Engineer: The target is a LysR family transcriptional regulator substrate-binding protein from the Vibrio harveyi group, possibly a single domain: MLEAATQPTQFRFFVPNPLSAILTTPLLELLDHNNNIADFSMVDWNLEGIEFPKAGSLAVGISGYPSVMNERVVERKIGELGLYLYTSASNPLSHQDQVDIQALQSEKLVRVSMGALDDAIYYERVKRQLGFALTRRLTVPSVHAALDWLTNTNYVLICFALPESVLPQGIKKVPLTQDKKQMFFDIGLQFHRGYYQHPTIVKLEKYLSDILRDL

The starting binder is this nanobody: QVQLVETGGGLVQTGGSLRLSCKASGRTDRIKVSGWFRQAPGKERDFVAKIVWSNGATTYADSVKGRFTISRDNASNMVYLLMNNLKPEDTAVYYCAASSLPFKTMLAPTLYQYWGQGTQVTVSS

Computed backbone of the complex, before any changes:
Amino acid sequence: MLEAATQPTQFRFFVPNPLSAILTTPLLELLDHNNNIADFSMVDWNLEGIEFPKAGSLAVGISGYPSVMNERVVERKIGELGLYLYTSASNPLSHQDQVDIQALQSEKLVRVSMGALDDAIYYERVKRQLGFALTRRLTVPSVHAALDWLTNTNYVLICFALPESVLPQGIKKVPLTQDKKQMFFDIGLQFHRGYYQHPTIVKLEKYLSDILRDL
Amino acid sequence: QVQLVETGGGLVQTGGSLRLSCKASGRTDRIKVSGWFRQAPGKERDFVAKIVWSNGATTYADSVKGRFTISRDNASNMVYLLMNNLKPEDTAVYYCAASSLPFKTMLAPTLYQYWGQGTQVTVSS
């Protein structure tokens, strides 16, 4: 009862690296446009942090959808992001208007670890959709490390639309398709069921949906 | 931080013209995009037009394309909306908006952090 009268003093976002690379700035700018920043943290996705939020804090997860089958956690689809192939300009695939997923069967892949989400149901569904022909030769902890690897090799990376400001010279982005249709990655928002209809969660869901639609 | 002030609204007959002005002051170095939105009574705030500060690129809602022109004076931090061939359905409160987020379309009002107080435009039959 006393906690109902207290506003959250911390905002904690549990987000895998590829998503945090594109979401951190717009979230901070929209949540604190006066530069009077409350305590914000964005850390790797972690179910325990979402399932058992700290008192006085607002905790949310953002990840591929669906990632959670848990009675304590509400998960909602909030949008989708197009998938792209990233590779060196020296890789012939970089010169195409679009690349079908089947063309990747002979390519070497660098993958950004999603941490605990690597074992989530959504990730297994994505692997089945990709058809297991893909060879994974390298797993790295961040988009930055993956992009660095691409500059010196003929590897490919599958990722969302990254800001142009983070792409190294000579790295090309090409739409990834399956059966001539752009592939998409569904995005979900997770929070403890006790936050159902919480005004801040409703506002955050709207912000994230609008951000994702315009990326 | 950033303050926006609109001027130029008023009453005009169908087919007439108005030019709205928006003066930006404060931390204008943070502005990447300016836009105009409008809100008719009982309706939500609708996108009208936007302009990108770095390159002058413009986007218009379909309902105003060809009739309205957004422009910016780099030296004065002024943003303008020239409205020609006005129709009764253009009647609304017009808001100047600005954002530090250079997203692709910038159609949603939630992507703009800074807003003016609005100026009324009334188009009579």

How does it sit?

Analyst: All structures and binding effects here are predicted, not measured. With each chain numbered sequentially, the nanobody meets a largely helical surface, mostly through CDR3. Its L101 rests against target P26, E29 and L30, and its F103 against P26, I211, D214 and L215. Binder T105 and M106 hydrogen-bond to target D214, while A108, T110 and L111 gather around target D210. Binder S100 and, from CDR1, R30 engage target E29.

Engineer: What does the S100G+P109E mutant do?

Analyst: It is predicted to bind worse. Glycine lacks the hydroxyl that bonds to target E29. Binder P109 has no stable contact, but may stiffen the loop. The mutant has no reliable placement, and neither swap can be singled out.

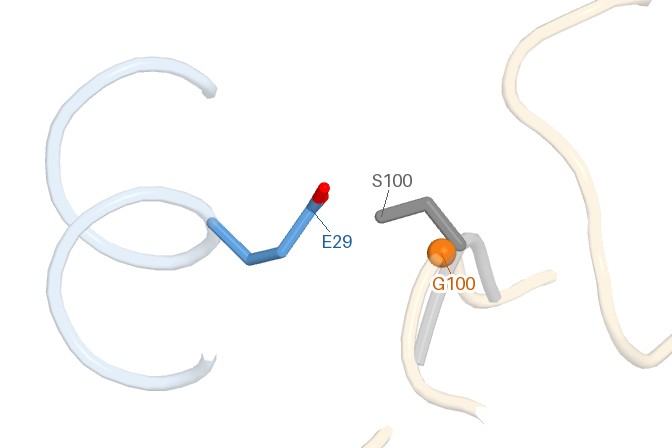
S100G near target E29, with the old side chain gray, the new orange and target residues blue. Each close-up shows one of several predicted models, with close polar atoms joined by dashes; the text goes by what most predictions agree on, which may be fewer bonds.

Engineer: And S100T+T110Q?

Analyst: That greatly underperforms in silico, and its pose is uncertain. Binder T110 touches target K206 and Y207 and hydrogen-bonds to D210. Longer glutamine may overshoot that partner, while threonine's extra methyl could crowd position 100.

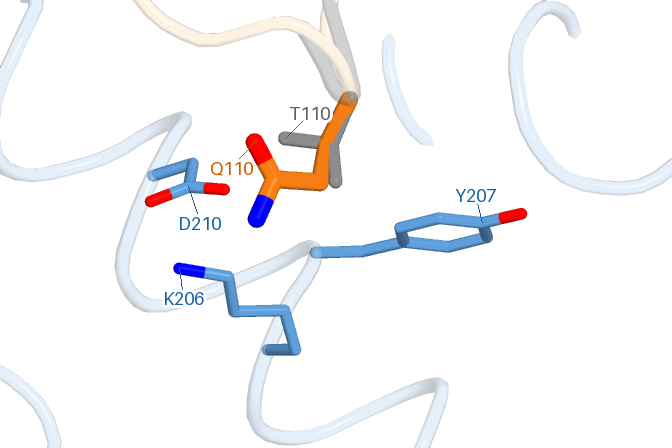
T110Q overlaid on the baseline pose, with target K206, Y207 and D210.

Engineer: How about S100W+F103N?

Analyst: The calculation strongly disfavors it, finding no dependable pose. Polar asparagine is plausibly a poor replacement for the ring against target P26, I211 and L215, and tryptophan puts bulk where serine bonds to E29.

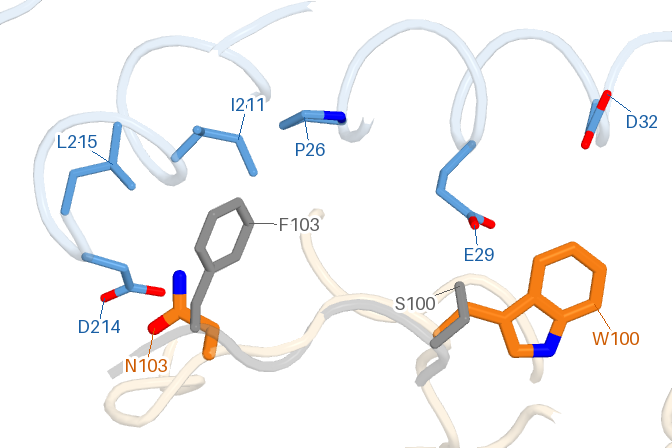
S100W+F103N with target P26, E29, D32, I211, D214 and L215.

Engineer: What happens with R30K+L111V?

Analyst: It is expected to be a much weaker binder, with no settled placement. Lysine keeps the charge but may not reproduce arginine's salt bridge to target E29. Shorter valine may not span target D210, I211 and D214 as leucine does.

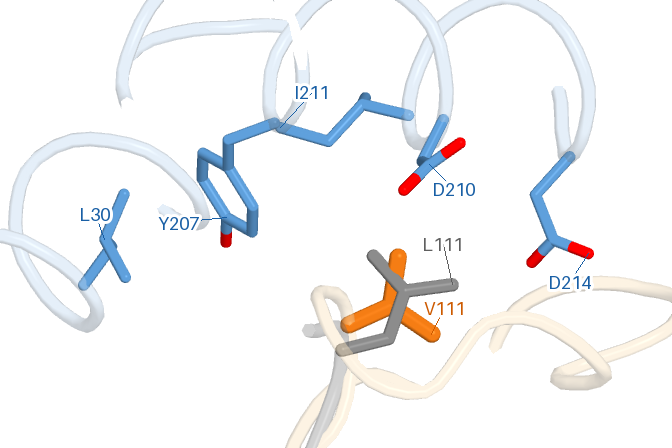
L111V with target L30, Y207, D210, I211 and D214.

Engineer: And R30W+L101F?

Analyst: Predicted binding is far worse. Tryptophan cannot form the salt bridge to target E29, and phenylalanine may fit awkwardly in leucine's place by target P26 and L30. Without a trustworthy pose, both remain inferences.

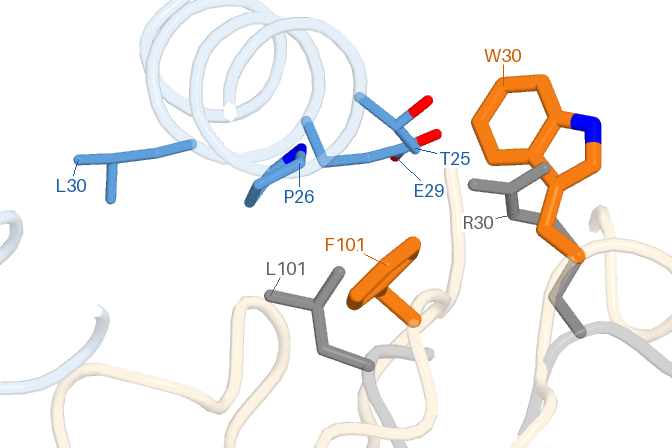
R30W+L101F with target T25, P26, E29 and L30.

Engineer: What about A108N+T110L?

Analyst: It underperforms by a wide margin in silico and cannot be placed confidently. Both original residues meet target D210. Leucine gives up threonine's hydrogen bond, and asparagine needs more room than alanine, so either could disturb the fit.

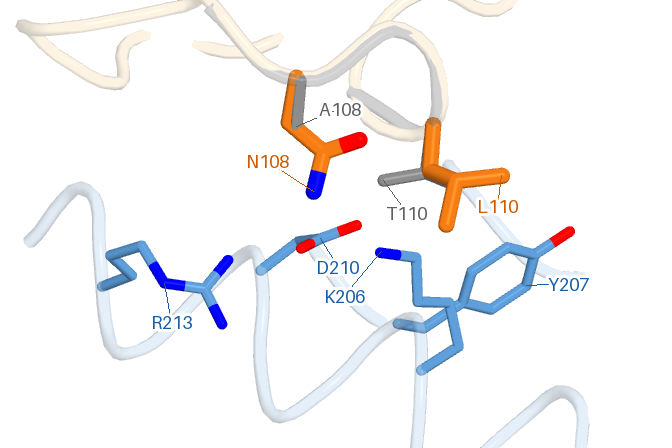
A108N+T110L overlaid on the baseline pose, with target K206, Y207, D210 and R213.

Engineer: How does S100E+T105G fare?

Analyst: It is heavily disfavored by the calculation, with an unresolved pose. Glutamate may repel target E29. Binder T105 bonds to target D214 through both backbone and side chain, and glycine removes that side chain while probably loosening the loop.

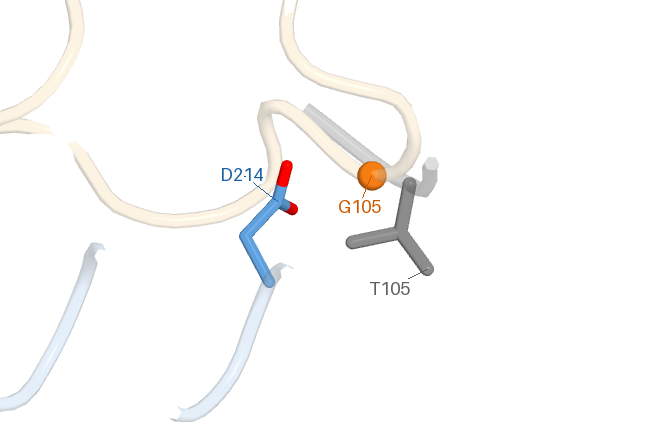
T105G beside target D214.

Engineer: And L101M+L111E?

Analyst: A far weaker binder is expected, and no clear pose emerges. Methionine stays hydrophobic, though more flexible. Glutamate brings negative charge to leucine's spot by target D210 and D214, making repulsion a likely but unproven explanation.

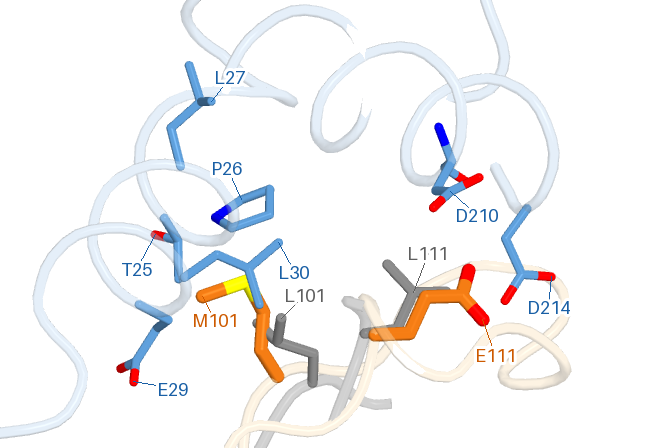
L101M+L111E overlaid on the baseline pose, with target T25, P26, L27, E29, L30, D210 and D214.

Engineer: What of S100W+Q113E?

Analyst: It is predicted to bind much worse, again without a credible pose. Tryptophan removes serine's bond to target E29. Binder Q113 lies against target H33, and making it acidic may sit badly with E29 nearby.

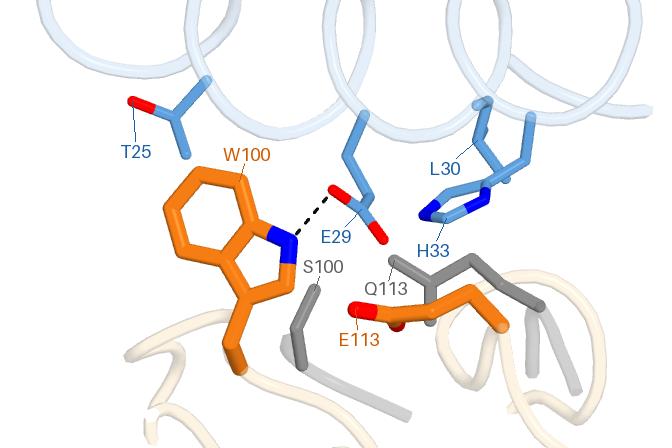
S100W+Q113E with target T25, E29, L30 and H33.

Engineer: And L101I+F103L?

Analyst: This mutant outperforms the starting design in silico and becomes the baseline. I101 keeps leucine's contacts with target P26, E29 and L30. L103 retains target P26, I211 and D214 but lets go of L215, and binder K104 gains a backbone hydrogen bond to D214. These aliphatic shapes may let the loop settle more comfortably, though the credit belongs to the pair.

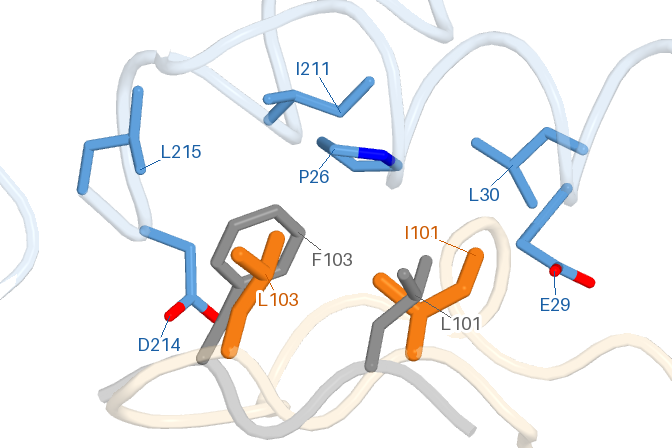
L101I+F103L with target P26, E29, L30, I211, D214 and L215.

Engineer: What does S100G+Q113H do on that baseline?

Analyst: The calculation favors it, so both swaps carry forward. G100 loses the bond to target E29 and only grazes it. H113 keeps glutamine's backbone bond to target H33, leans on E29 and hydrogen-bonds to Y207, a mixed role that suits a polar ring.

Binder R30 adds a salt bridge to target D32, I101 trades target E29 and L30 for T25, and K104 now bonds to target D214 backbone to backbone. S100G also appears in the disfavored S100G+P109E, so its partner swap or background evidently matters.

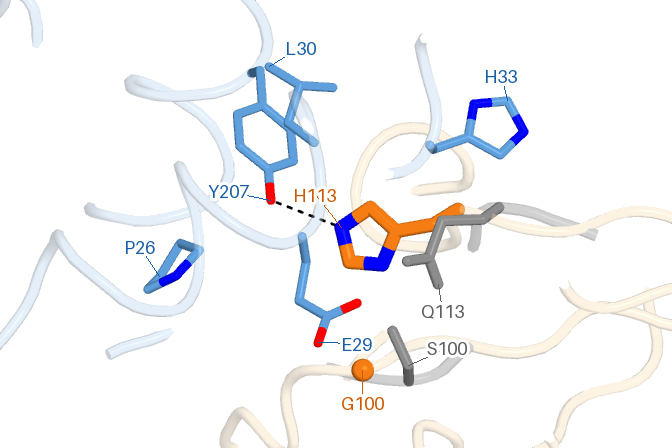
S100G+Q113H with target P26, E29, L30, H33 and Y207.

Engineer: How about T110K+Y114G?

Analyst: It is expected to be a much weaker binder than the baseline, and its placement is unreliable. Lysine replaces the short hydrogen-bond donor at target D210 and could be repelled by target K206. Glycine strips away the ring lying against target H33.

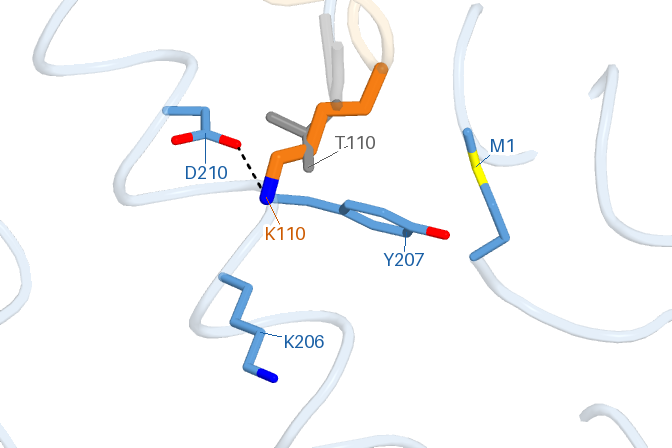
T110K with target M1, K206, Y207 and D210.

Engineer: And D29S+P102L in the binder?

Analyst: That is predicted to bind better and becomes the baseline. Neither position touches the target consistently, before or after, though binder Q1, in the framework, now meets target H33. The contacts hardly explain the gain. Removing negative charge near an acidic surface, or freeing the loop from proline, might contribute.

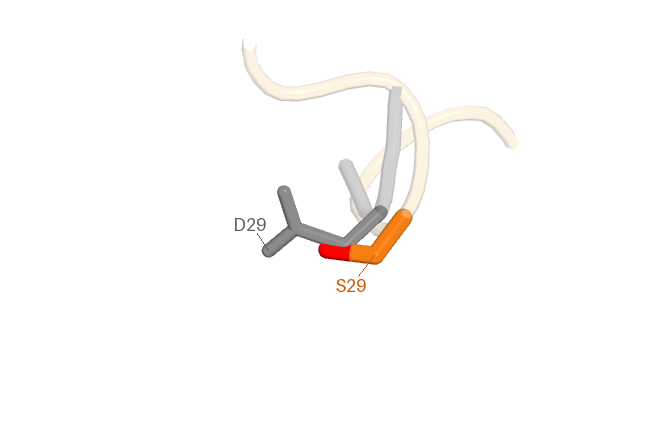
D29S, with no target residue close enough to draw.

Engineer: What happens with T105R+H113K?

Analyst: It falls far short of the baseline in silico. R105 keeps the backbone bond to target D214, but its side chain bonds to the backbone of target R213 instead. K113 reaches the backbone of target E29 and D32 and abandons Y207. Binder Q1 and Y114 both lose target H33. Added positive charge apparently cannot make up for the lost fit.

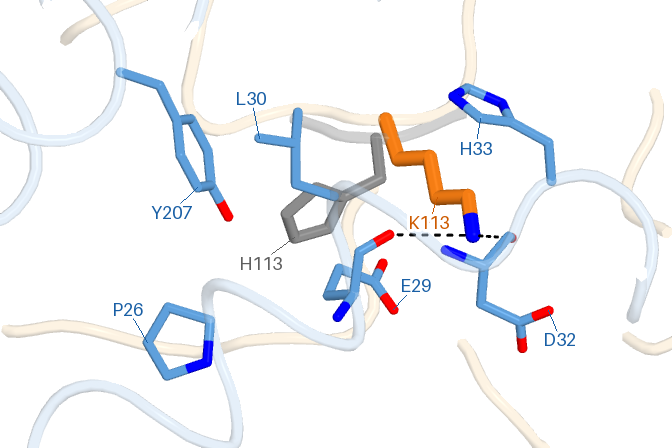
H113K with target P26, E29, L30, D32, H33 and Y207.

Engineer: And R30Y+I101V?

Analyst: It is strongly disfavored by the calculation. Y30 makes no lasting contact, so the salt bridge to target E29 disappears, and binder Q1 leaves target H33. V101 still touches target T25 and P26 and adds E29. That points toward the lost salt bridge, without isolating it.

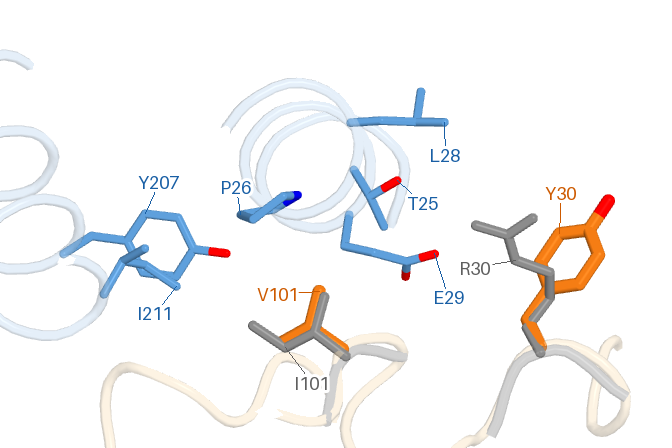
R30Y+I101V with target T25, P26, L28, E29, Y207 and I211.

Engineer: How does G100N+L103F compare?

Analyst: It is predicted to bind far worse. Yet N100 hydrogen-bonds to target E29, and F103 adds target P26 and L215 to leucine's I211 and D214. Binder Q1 loses target H33, but the contacts offer little explanation. The larger side chains may strain the loop.

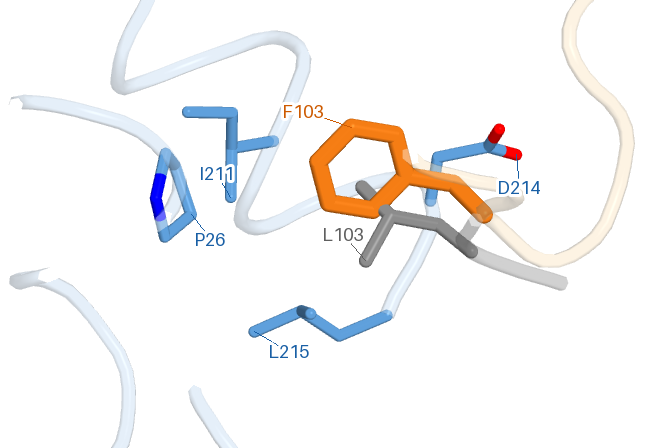
L103F with target P26, I211, D214 and L215.

Engineer: And I101Y+A108N?

Analyst: Expect a much weaker binder. Y101 keeps target T25 and P26, adds E29 and hydrogen-bonds to Y207. N108 bonds to target D210, which alanine simply touches, and binder H113 gains target L30 and H33. However, binder T110 loses target K206, and Q1 loses H33. Extra bulk may shift the loop, with new hydrogen bonds failing to repay the cost.

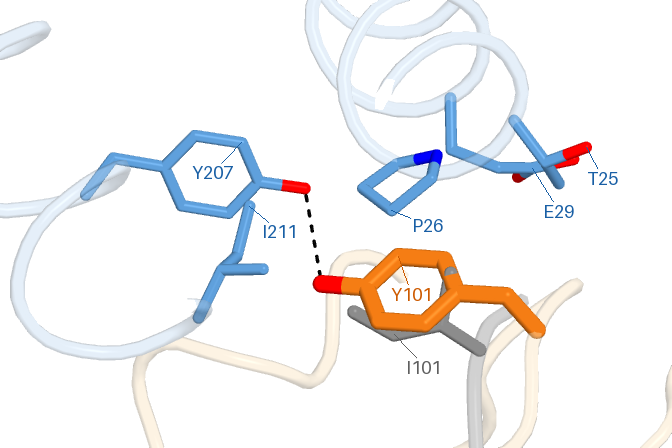
I101Y with target T25, P26, E29, Y207 and I211.

Engineer: Which design comes out best overall?

Analyst: The one carrying D29S+S100G+L101I+P102L+F103L+Q113H. It is predicted to bind far better than the start, with a confidently modelled interface. Its sequence is: QVQLVETGGGLVQTGGSLRLSCKASGRTSRIKVSGWFRQAPGKERDFVAKIVWSNGATTYADSVKGRFTISRDNASNMVYLLMNNLKPEDTAVYYCAASGILLKTMLAPTLYHYWGQGTQVTVSS

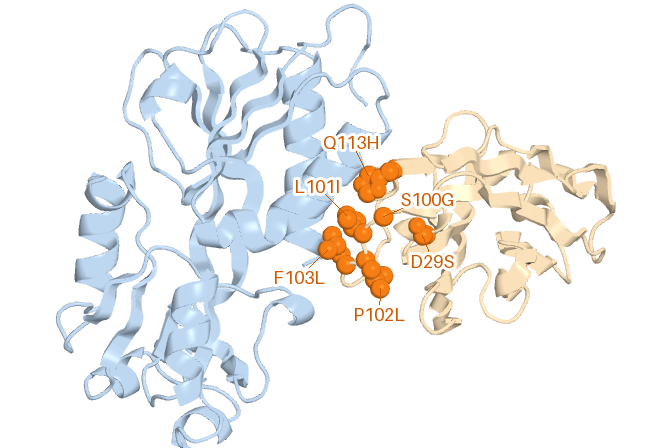
The final complex, with the target pale blue, the binder pale orange and side chains that differ from the start as orange spheres.

Engineer: So what does this target want from a binder?

Analyst: The predictions favor compact hydrophobic side chains and well-placed hydrogen bonds along CDR3. Binder I101 covers target T25 and P26, while L103 and L111 cover I211 and D214. The backbone from binder 104 to 106, helped by T105's hydroxyl, holds target D214. Small A108 and hydrogen-bonding T110 suit target D210.

Across the site, the favored arrangement has binder R30 salt-bridged to target E29, H113 bonded to Y207, and Y114 and Q1 against H33, with glycine at binder 100.

The calculations argue against bulk at binder 100, 101 and 108, acidic side chains facing the target's carboxylates, and replacing R30, T105, T110 or L111. Every swap comes paired, so these single-position preferences are inferences, but the predictions favor a close fit over simply adding contacts or positive charge.